Editing a minibinder against a Tateyamaria lipocalin

The target is a lipocalin from Tateyamaria, possibly a single domain of the protein.

Target sequence: MTGGHSPCTGRAPPVHRLRALRSGVVYGLVTLLVGCAVGPGAQSFRDQSVPIGVSSRFAADRFEGSWQVRGAYPGDADFLSVARRDTGPDASVWTVRSQVCPADAACRAETTDWPATVTQPGVDRVDTPEAEARQVVVIWVDEGFRTAAVGDPAGSFAWVLDRNTQGGADRIEAARQVLAFNGFDLSDMEMRP

Starting binder: SEEEIEELEKFYNEFRQISQEEFADFLMKSKMSKERKKLLYQLYRFAQQGNTEEFLAALRKLQ

Here is the predicted structure of the unmutated complex.
Amino acid sequence: MTGGHSPCTGRAPPVHRLRALRSGVVYGLVTLLVGCAVGPGAQSFRDQSVPIGVSSRFAADRFEGSWQVRGAYPGDADFLSVARRDTGPDASVWTVRSQVCPADAACRAETTDWPATVTQPGVDRVDTPEAEARQVVVIWVDEGFRTAAVGDPAGSFAWVLDRNTQGGADRIEAARQVLAFNGFDLSDMEMRP
Amino acid sequence: SEEEIEELEKFYNEFRQISQEEFADFLMKSKMSKERKKLLYQLYRFAQQGNTEEFLAALRKLQ
């Protein structure tokens, strides 16, 4: 009896409230139905049966500027900072600064632009093959826009972001806990001093 | 007693009504100790998950 296979059958579609809030219930439910699109072997750090939220205070102009990556899963361990700006009515770009450390040379920073489609305020779908299938959801940002929690409903990544490379311990912990409220497994997240 | 059970159930239900954003904002600004904040974050998560046994265990640590 070969009863062992891992289909998508254990994932009753969760209610993705962010889709219902912007586009009406029908469009939100369509997004939920494609939750099984995470490919074989893709690592997920999120329990997708838990609903995910979008920050109610997201404001694109206030979110502009550089954000230091203070926490990330191992696949994004080389990310130093990110920045988002609008490039059109339904378009944005995320600029990602990464550290590259060749085996026989000094580390250097490199930047990569991720063009994205804005599907609702605080929710971007990245359009490039290098980051294919990433949705970038701003789950929480503090009132001062100093700290943010960002992640993918598919669970492929999440970031704890802050304007500074250090400090803000209470804000950083709040961002971590918001990720946990949204189903992200904090035990796998690497935090930076 | 029935009054104590009703008070616990009311507290649990009120806790579940607070949005994640409101709760995070509150604790981030609060002056309480790190240990007490950790317990409150745990309580919130258990309440949101409907995990009443772990909610009650965490609540006892606050008392």

All structures and binding outcomes here come from computed models of the complex, not from measurements.

Step 1. Consider R16K/E21Q/R45L, made on the starting binder, the first incumbent (the best design so far). R16 in helix 1 had no steady target contact. E21 in helix 2 hydrogen-bonded to the target's S55 and S56, formed a salt bridge with R57 and lay against W140, while R45 in helix 3 rested on target A180 and F181. Predicted affinity was sharply lowered. No reliable binding arrangement emerged, and the loss could not be assigned to any one edit.

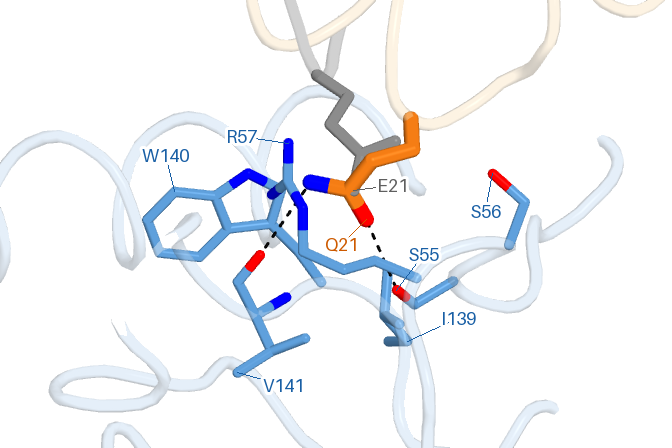
E21Q near target S55, S56, R57 and W140, with the old side chain gray, the new one orange and target residues blue. Each close-up shows one of several predicted models, with close polar atoms joined by dashes; a bond that most other predictions lack is treated as absent in the text.

Step 2. E21Q alone removed the charge from the glutamate that engaged the target's S55–R57 loop. Following this edit, the modelled complex was far less stable, with no dependable placement of the binder. Glutamine is about the same size but cannot form a salt bridge, so the charge facing target R57 probably mattered. This edit could have been enough to explain step 1.

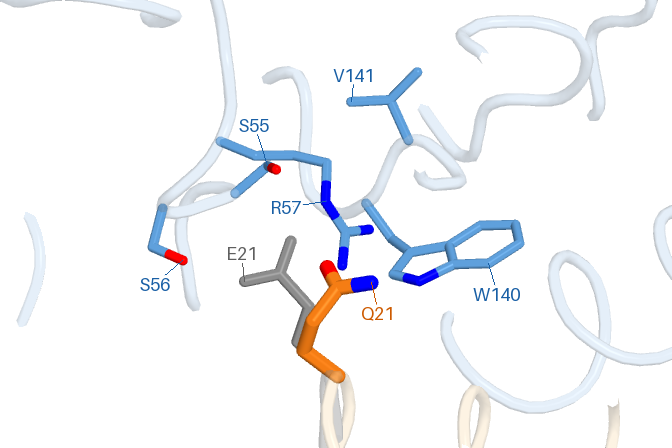
E21Q overlaid on the earlier pose, with target S55, S56, R57 and W140.

Step 3. A24E/D25Q/R45I changed A24, which sat against target W140, along with D25, another salt-bridge partner of target R57, and R45, which lay over target A180 and F181. The variant's predicted affinity decreased steeply, and the model could not settle on a complex. Crowding W140 with a glutamate and neutralizing D25 were both plausible causes, but neither was isolated.

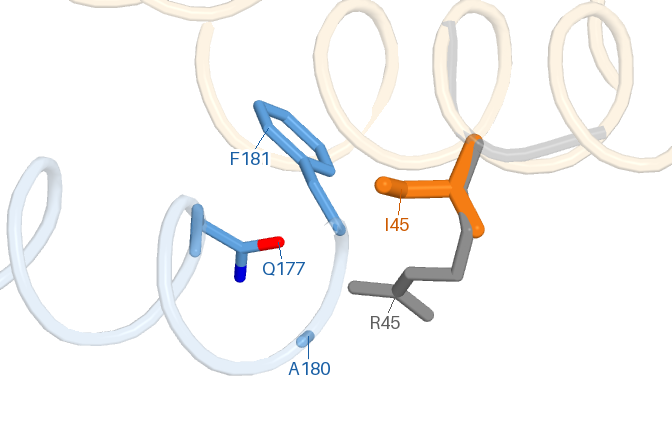
R45I overlaid on the earlier pose, with target Q177, A180 and F181.

Step 4. M28L replaced a helix 2 methionine that touched the target's W140, D142, D170 and R171. Where this edit was made, computed affinity was essentially preserved. Leucine kept W140, D170 and R171 and traded D142 for A174, suggesting that either nonpolar side chain could fill the space. The starting binder remained the incumbent.

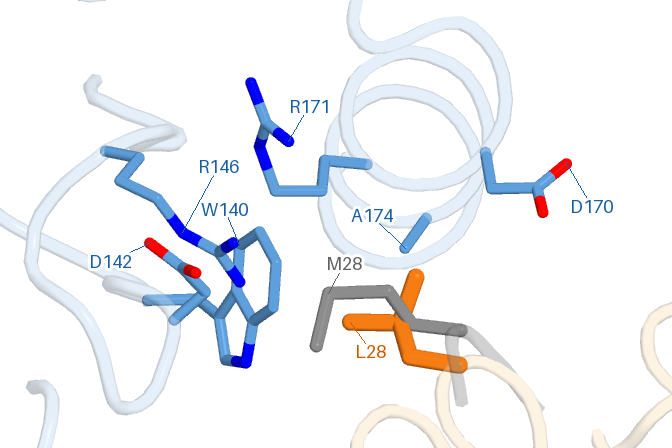
M28L among target W140, D142, D170, R171 and A174.

Step 5. E21D/A24D/D25E shortened the acid at the target's S55–R57 loop, put a charge on the alanine beside W140, and lengthened the other acid paired with R57. In the presence of these edits, predicted binding appeared greatly diminished, and no credible pose was found. Keeping negative charges at 21 and 25 was not sufficient here. Their reach may have been wrong, or aspartate may have been unwelcome against the tryptophan.

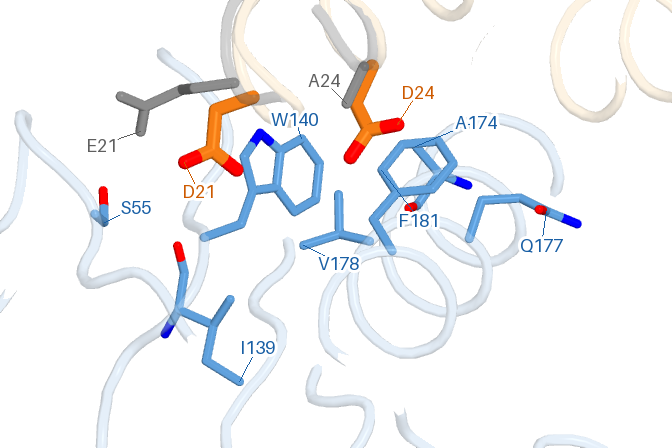
E21D/A24D overlaid on the earlier pose, with target residues including S55, I139 and W140.

Step 6. Q20P/M28L/Y44R revisited the methionine beside target W140 and changed Q20 and Y44, both of which touched target F181. Q20 also hydrogen-bonded to target N182. For this variant, the interface was predicted to bind better, and it became the incumbent with all three edits.

P20 and R44 still touched F181, though the bond to N182 was gone, and L28 sat as in step 4. The binder's unedited Q48 now leaned on F181 and hydrogen-bonded to its backbone. Since M28L alone had been neutral, the gain likely involved Q20P, Y44R or the combination. Proline might have steadied the start of helix 2, or replacing tyrosine might have made room for Q48.

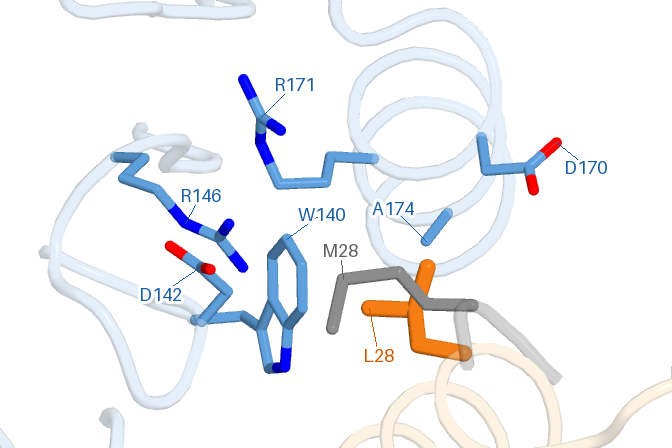
M28L with target W140, D170, R171 and A174.

Step 7. Consider D25S. In the incumbent, D25 paired with target R57 and hydrogen-bonded to W140, although it also lay near the like-charged target E143. Expected affinity was heavily lowered, and the binder had no convincing position on the target. Any relief from E143 repulsion was apparently outweighed by giving up the carboxylate that served R57 and W140.

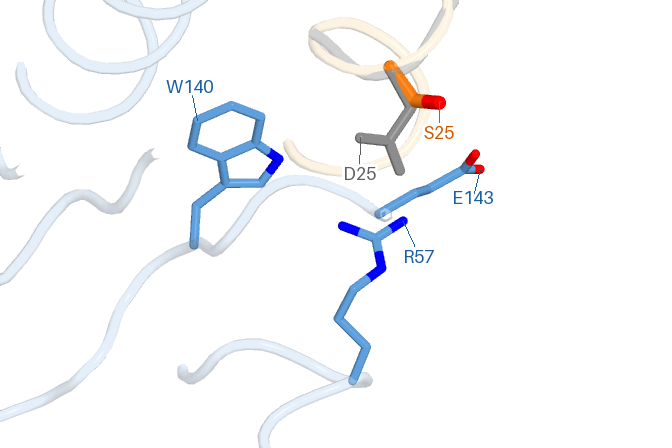
D25S overlaid on the earlier pose, with target R57, W140 and E143.

Step 8. R44M swapped the helix 3 arginine lying against target F181 for an uncharged chain. Following the edit, the predicted complex was less stable. Methionine still touched F181, so the contacts did not explain the drop. Arginine can interact favorably with an aromatic ring through its charged tip, which is one possible reason.

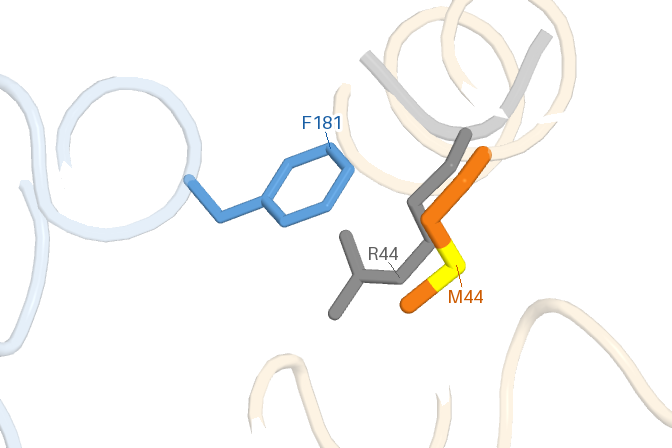
R44M beside target F181.

Step 9. L28V/K29R/Y41F altered L28, nestled among the target's W140, D170, R171 and A174; K29, salt-bridged to target E143; and Y41, which lay on target Q177 and F181. The variant's computed affinity decreased by a wide margin. R29 kept the salt bridge, and F41 kept the tyrosine's partners while adding A174, but V28 no longer reached D170 or A174. The shorter valine may have underfilled the site, though the other edits could have contributed.

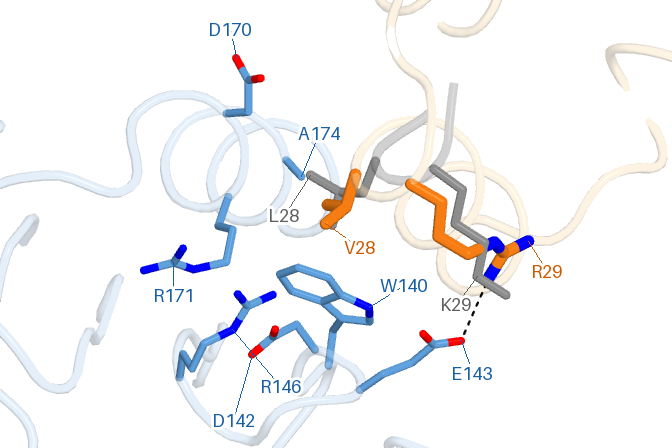
L28V/K29R with target W140, E143, D170, R171 and A174.

Step 10. K37I replaced a helix 3 lysine that formed a salt bridge with target D170. Where this edit was made, modelled affinity fell a long way. Isoleucine pressed against the target's D170, E173 and A174, and the binder shifted. Its K34 and K38 picked up contacts around target E173, while its F23 lost F181 and its Q48 lost the hydrogen bond to that residue's backbone. A nonpolar group probably suited this acidic patch poorly, and the new contacts did not make up for the disturbance at F181.

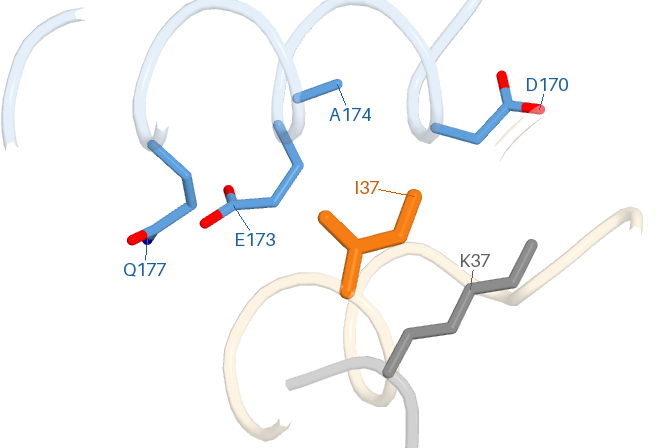
K37I near target D170, E173, A174 and Q177.

Step 11. E21A/Y41F/R45K removed the glutamate gripping the target's S55–R57 loop and took the hydroxyl off Y41, next to target Q177 and F181. It also shortened R45, which now hydrogen-bonded to Q177 as well as covering A180 and F181. With these edits present, binding appeared much diminished in the prediction, which gave no trustworthy pose. Given step 2, E21A was the leading suspect, although it was not tested alone.

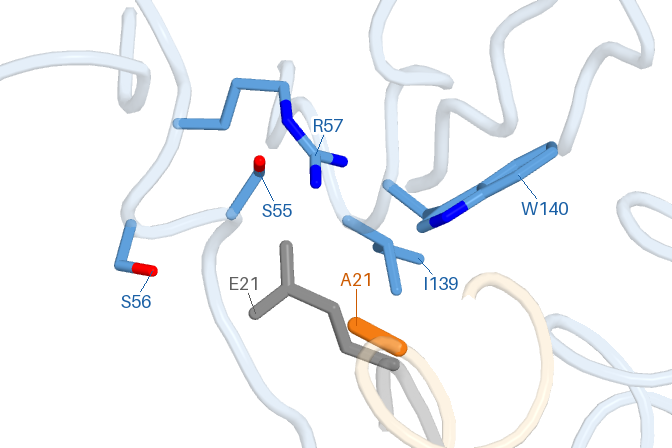
E21A with target S55, S56, R57 and W140.

Step 12. R44W put a large aromatic side chain where arginine met target F181. For this variant, the interface was predicted to bind far worse, and no well-defined complex formed. The rigid indole may have been too bulky. Tryptophan and methionine both lack arginine's charge, so that loss could also have figured in both results.

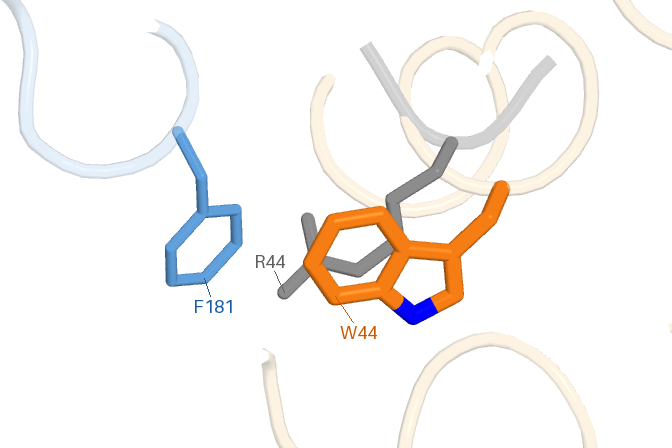
R44W next to target F181.

Step 13. Consider L28N/Y41H/R45E. L28 had filled the space by target W140 and A174, while Y41 and R45 both contacted target Q177 and F181. Predicted affinity was lowered drastically, leaving the binding geometry uncertain. Putting smaller polar or acidic groups at these positions likely weakened the nonpolar packing, but their separate effects were unknown.

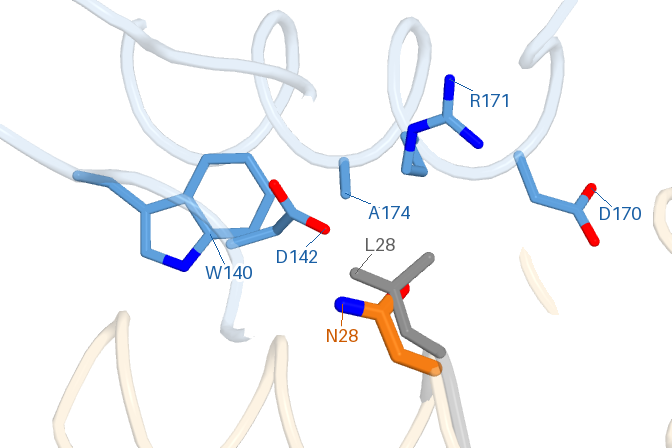
L28N overlaid on the earlier pose, with target W140, D170, R171 and A174.

Step 14. R45F replaced the arginine that hydrogen-bonded to target Q177 and stretched across A180 and F181. Following this edit, the modelled complex was more stable, and F45 was carried into the new incumbent. The hydrogen bond disappeared, but the ring stayed against A180 and F181, a nonpolar patch that probably suited it better than a charged chain. Leucine and isoleucine had appeared here only alongside other disruptive edits, so whether an aromatic ring was necessary remained open.

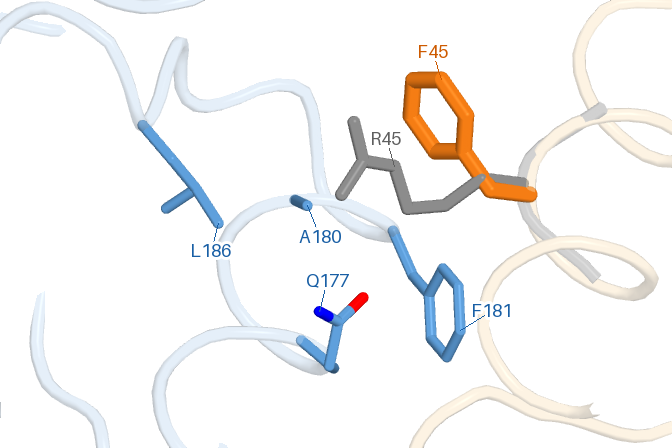
R45F with target Q177, A180, F181 and L186.

Step 15. Q17H/E21Q/L39I combined edits at Q17 in helix 1 and L39 in helix 3, neither in steady contact with the target, with neutralization of the glutamate bound to target S55, S56 and R57. The variant's predicted affinity decreased. H17 and I39 made no lasting contacts either. Q21 still touched target W140, but hydrogen-bonded to the backbone of target I139 instead of the loop. The binder's D25 was no longer close to target E143, yet that did not offset the apparent cost of releasing the loop.

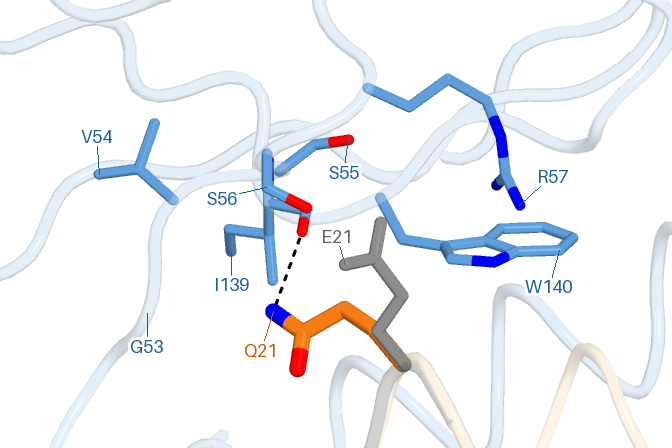
E21Q with target S55, S56, R57, I139 and W140.

Step 16. E21Q alone tested the same loop-binding glutamate in the F45 incumbent. Where this edit was made, computed affinity slipped. Q21 again turned to the backbone of target I139 and stayed against W140, so this edit could account for step 15 without the other two. Unlike in step 2, the binder held a defined pose, perhaps because the improved packing around target F181 supported it. Glutamate was nevertheless favored in both backgrounds.

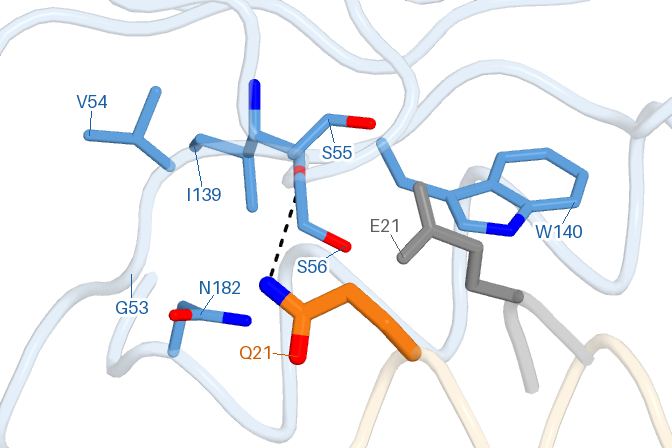
E21Q with target S55, S56, I139, W140 and N182.

The best design overall came from step 14 and carried Q20P/M28L/Y44R/R45F. It was predicted to bind far better than the starting binder, with a confidently modelled interface.

Final binder: SEEEIEELEKFYNEFRQISPEEFADFLLKSKMSKERKKLLYQLRFFAQQGNTEEFLAALRKLQ

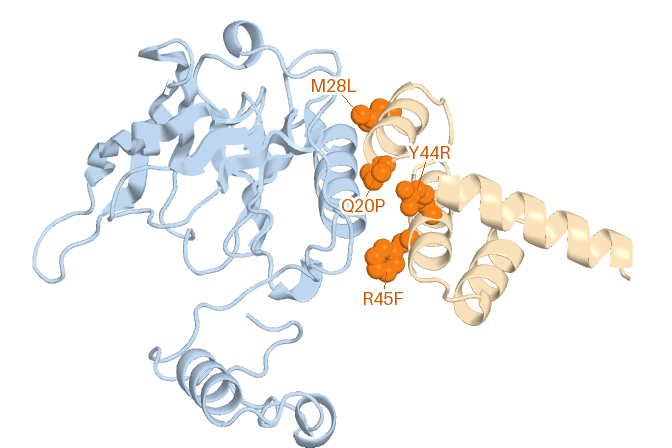
The whole final complex, with the target pale blue, the binder pale orange and side chains that differ from the start shown as orange spheres.

For this target, the predictions favor a binder whose helix 2 presents E21 and D25 to target R57, with E21 also bonding to S55 and S56 and D25 to W140. Beside W140, the models favor leucine or methionine at binder position 28. A small alanine at 24 and the K29 salt bridge to target E143 were retained, though neither was tested alone.

The other anchor is target F181, surrounded by the binder's P20, F23, Y41, R44, F45 and Q48. Here the predictions favor arginine over methionine or tryptophan at 44, and phenylalanine over arginine at 45. They argue against neutralizing 21 or 25, and against isoleucine in place of K37 near the target's acidic D170 and E173, even though that lysine's salt bridge was not evident in the final model. More tentatively, because the edits came in groups, they discourage acids at 24 and shorter or polar side chains at 28.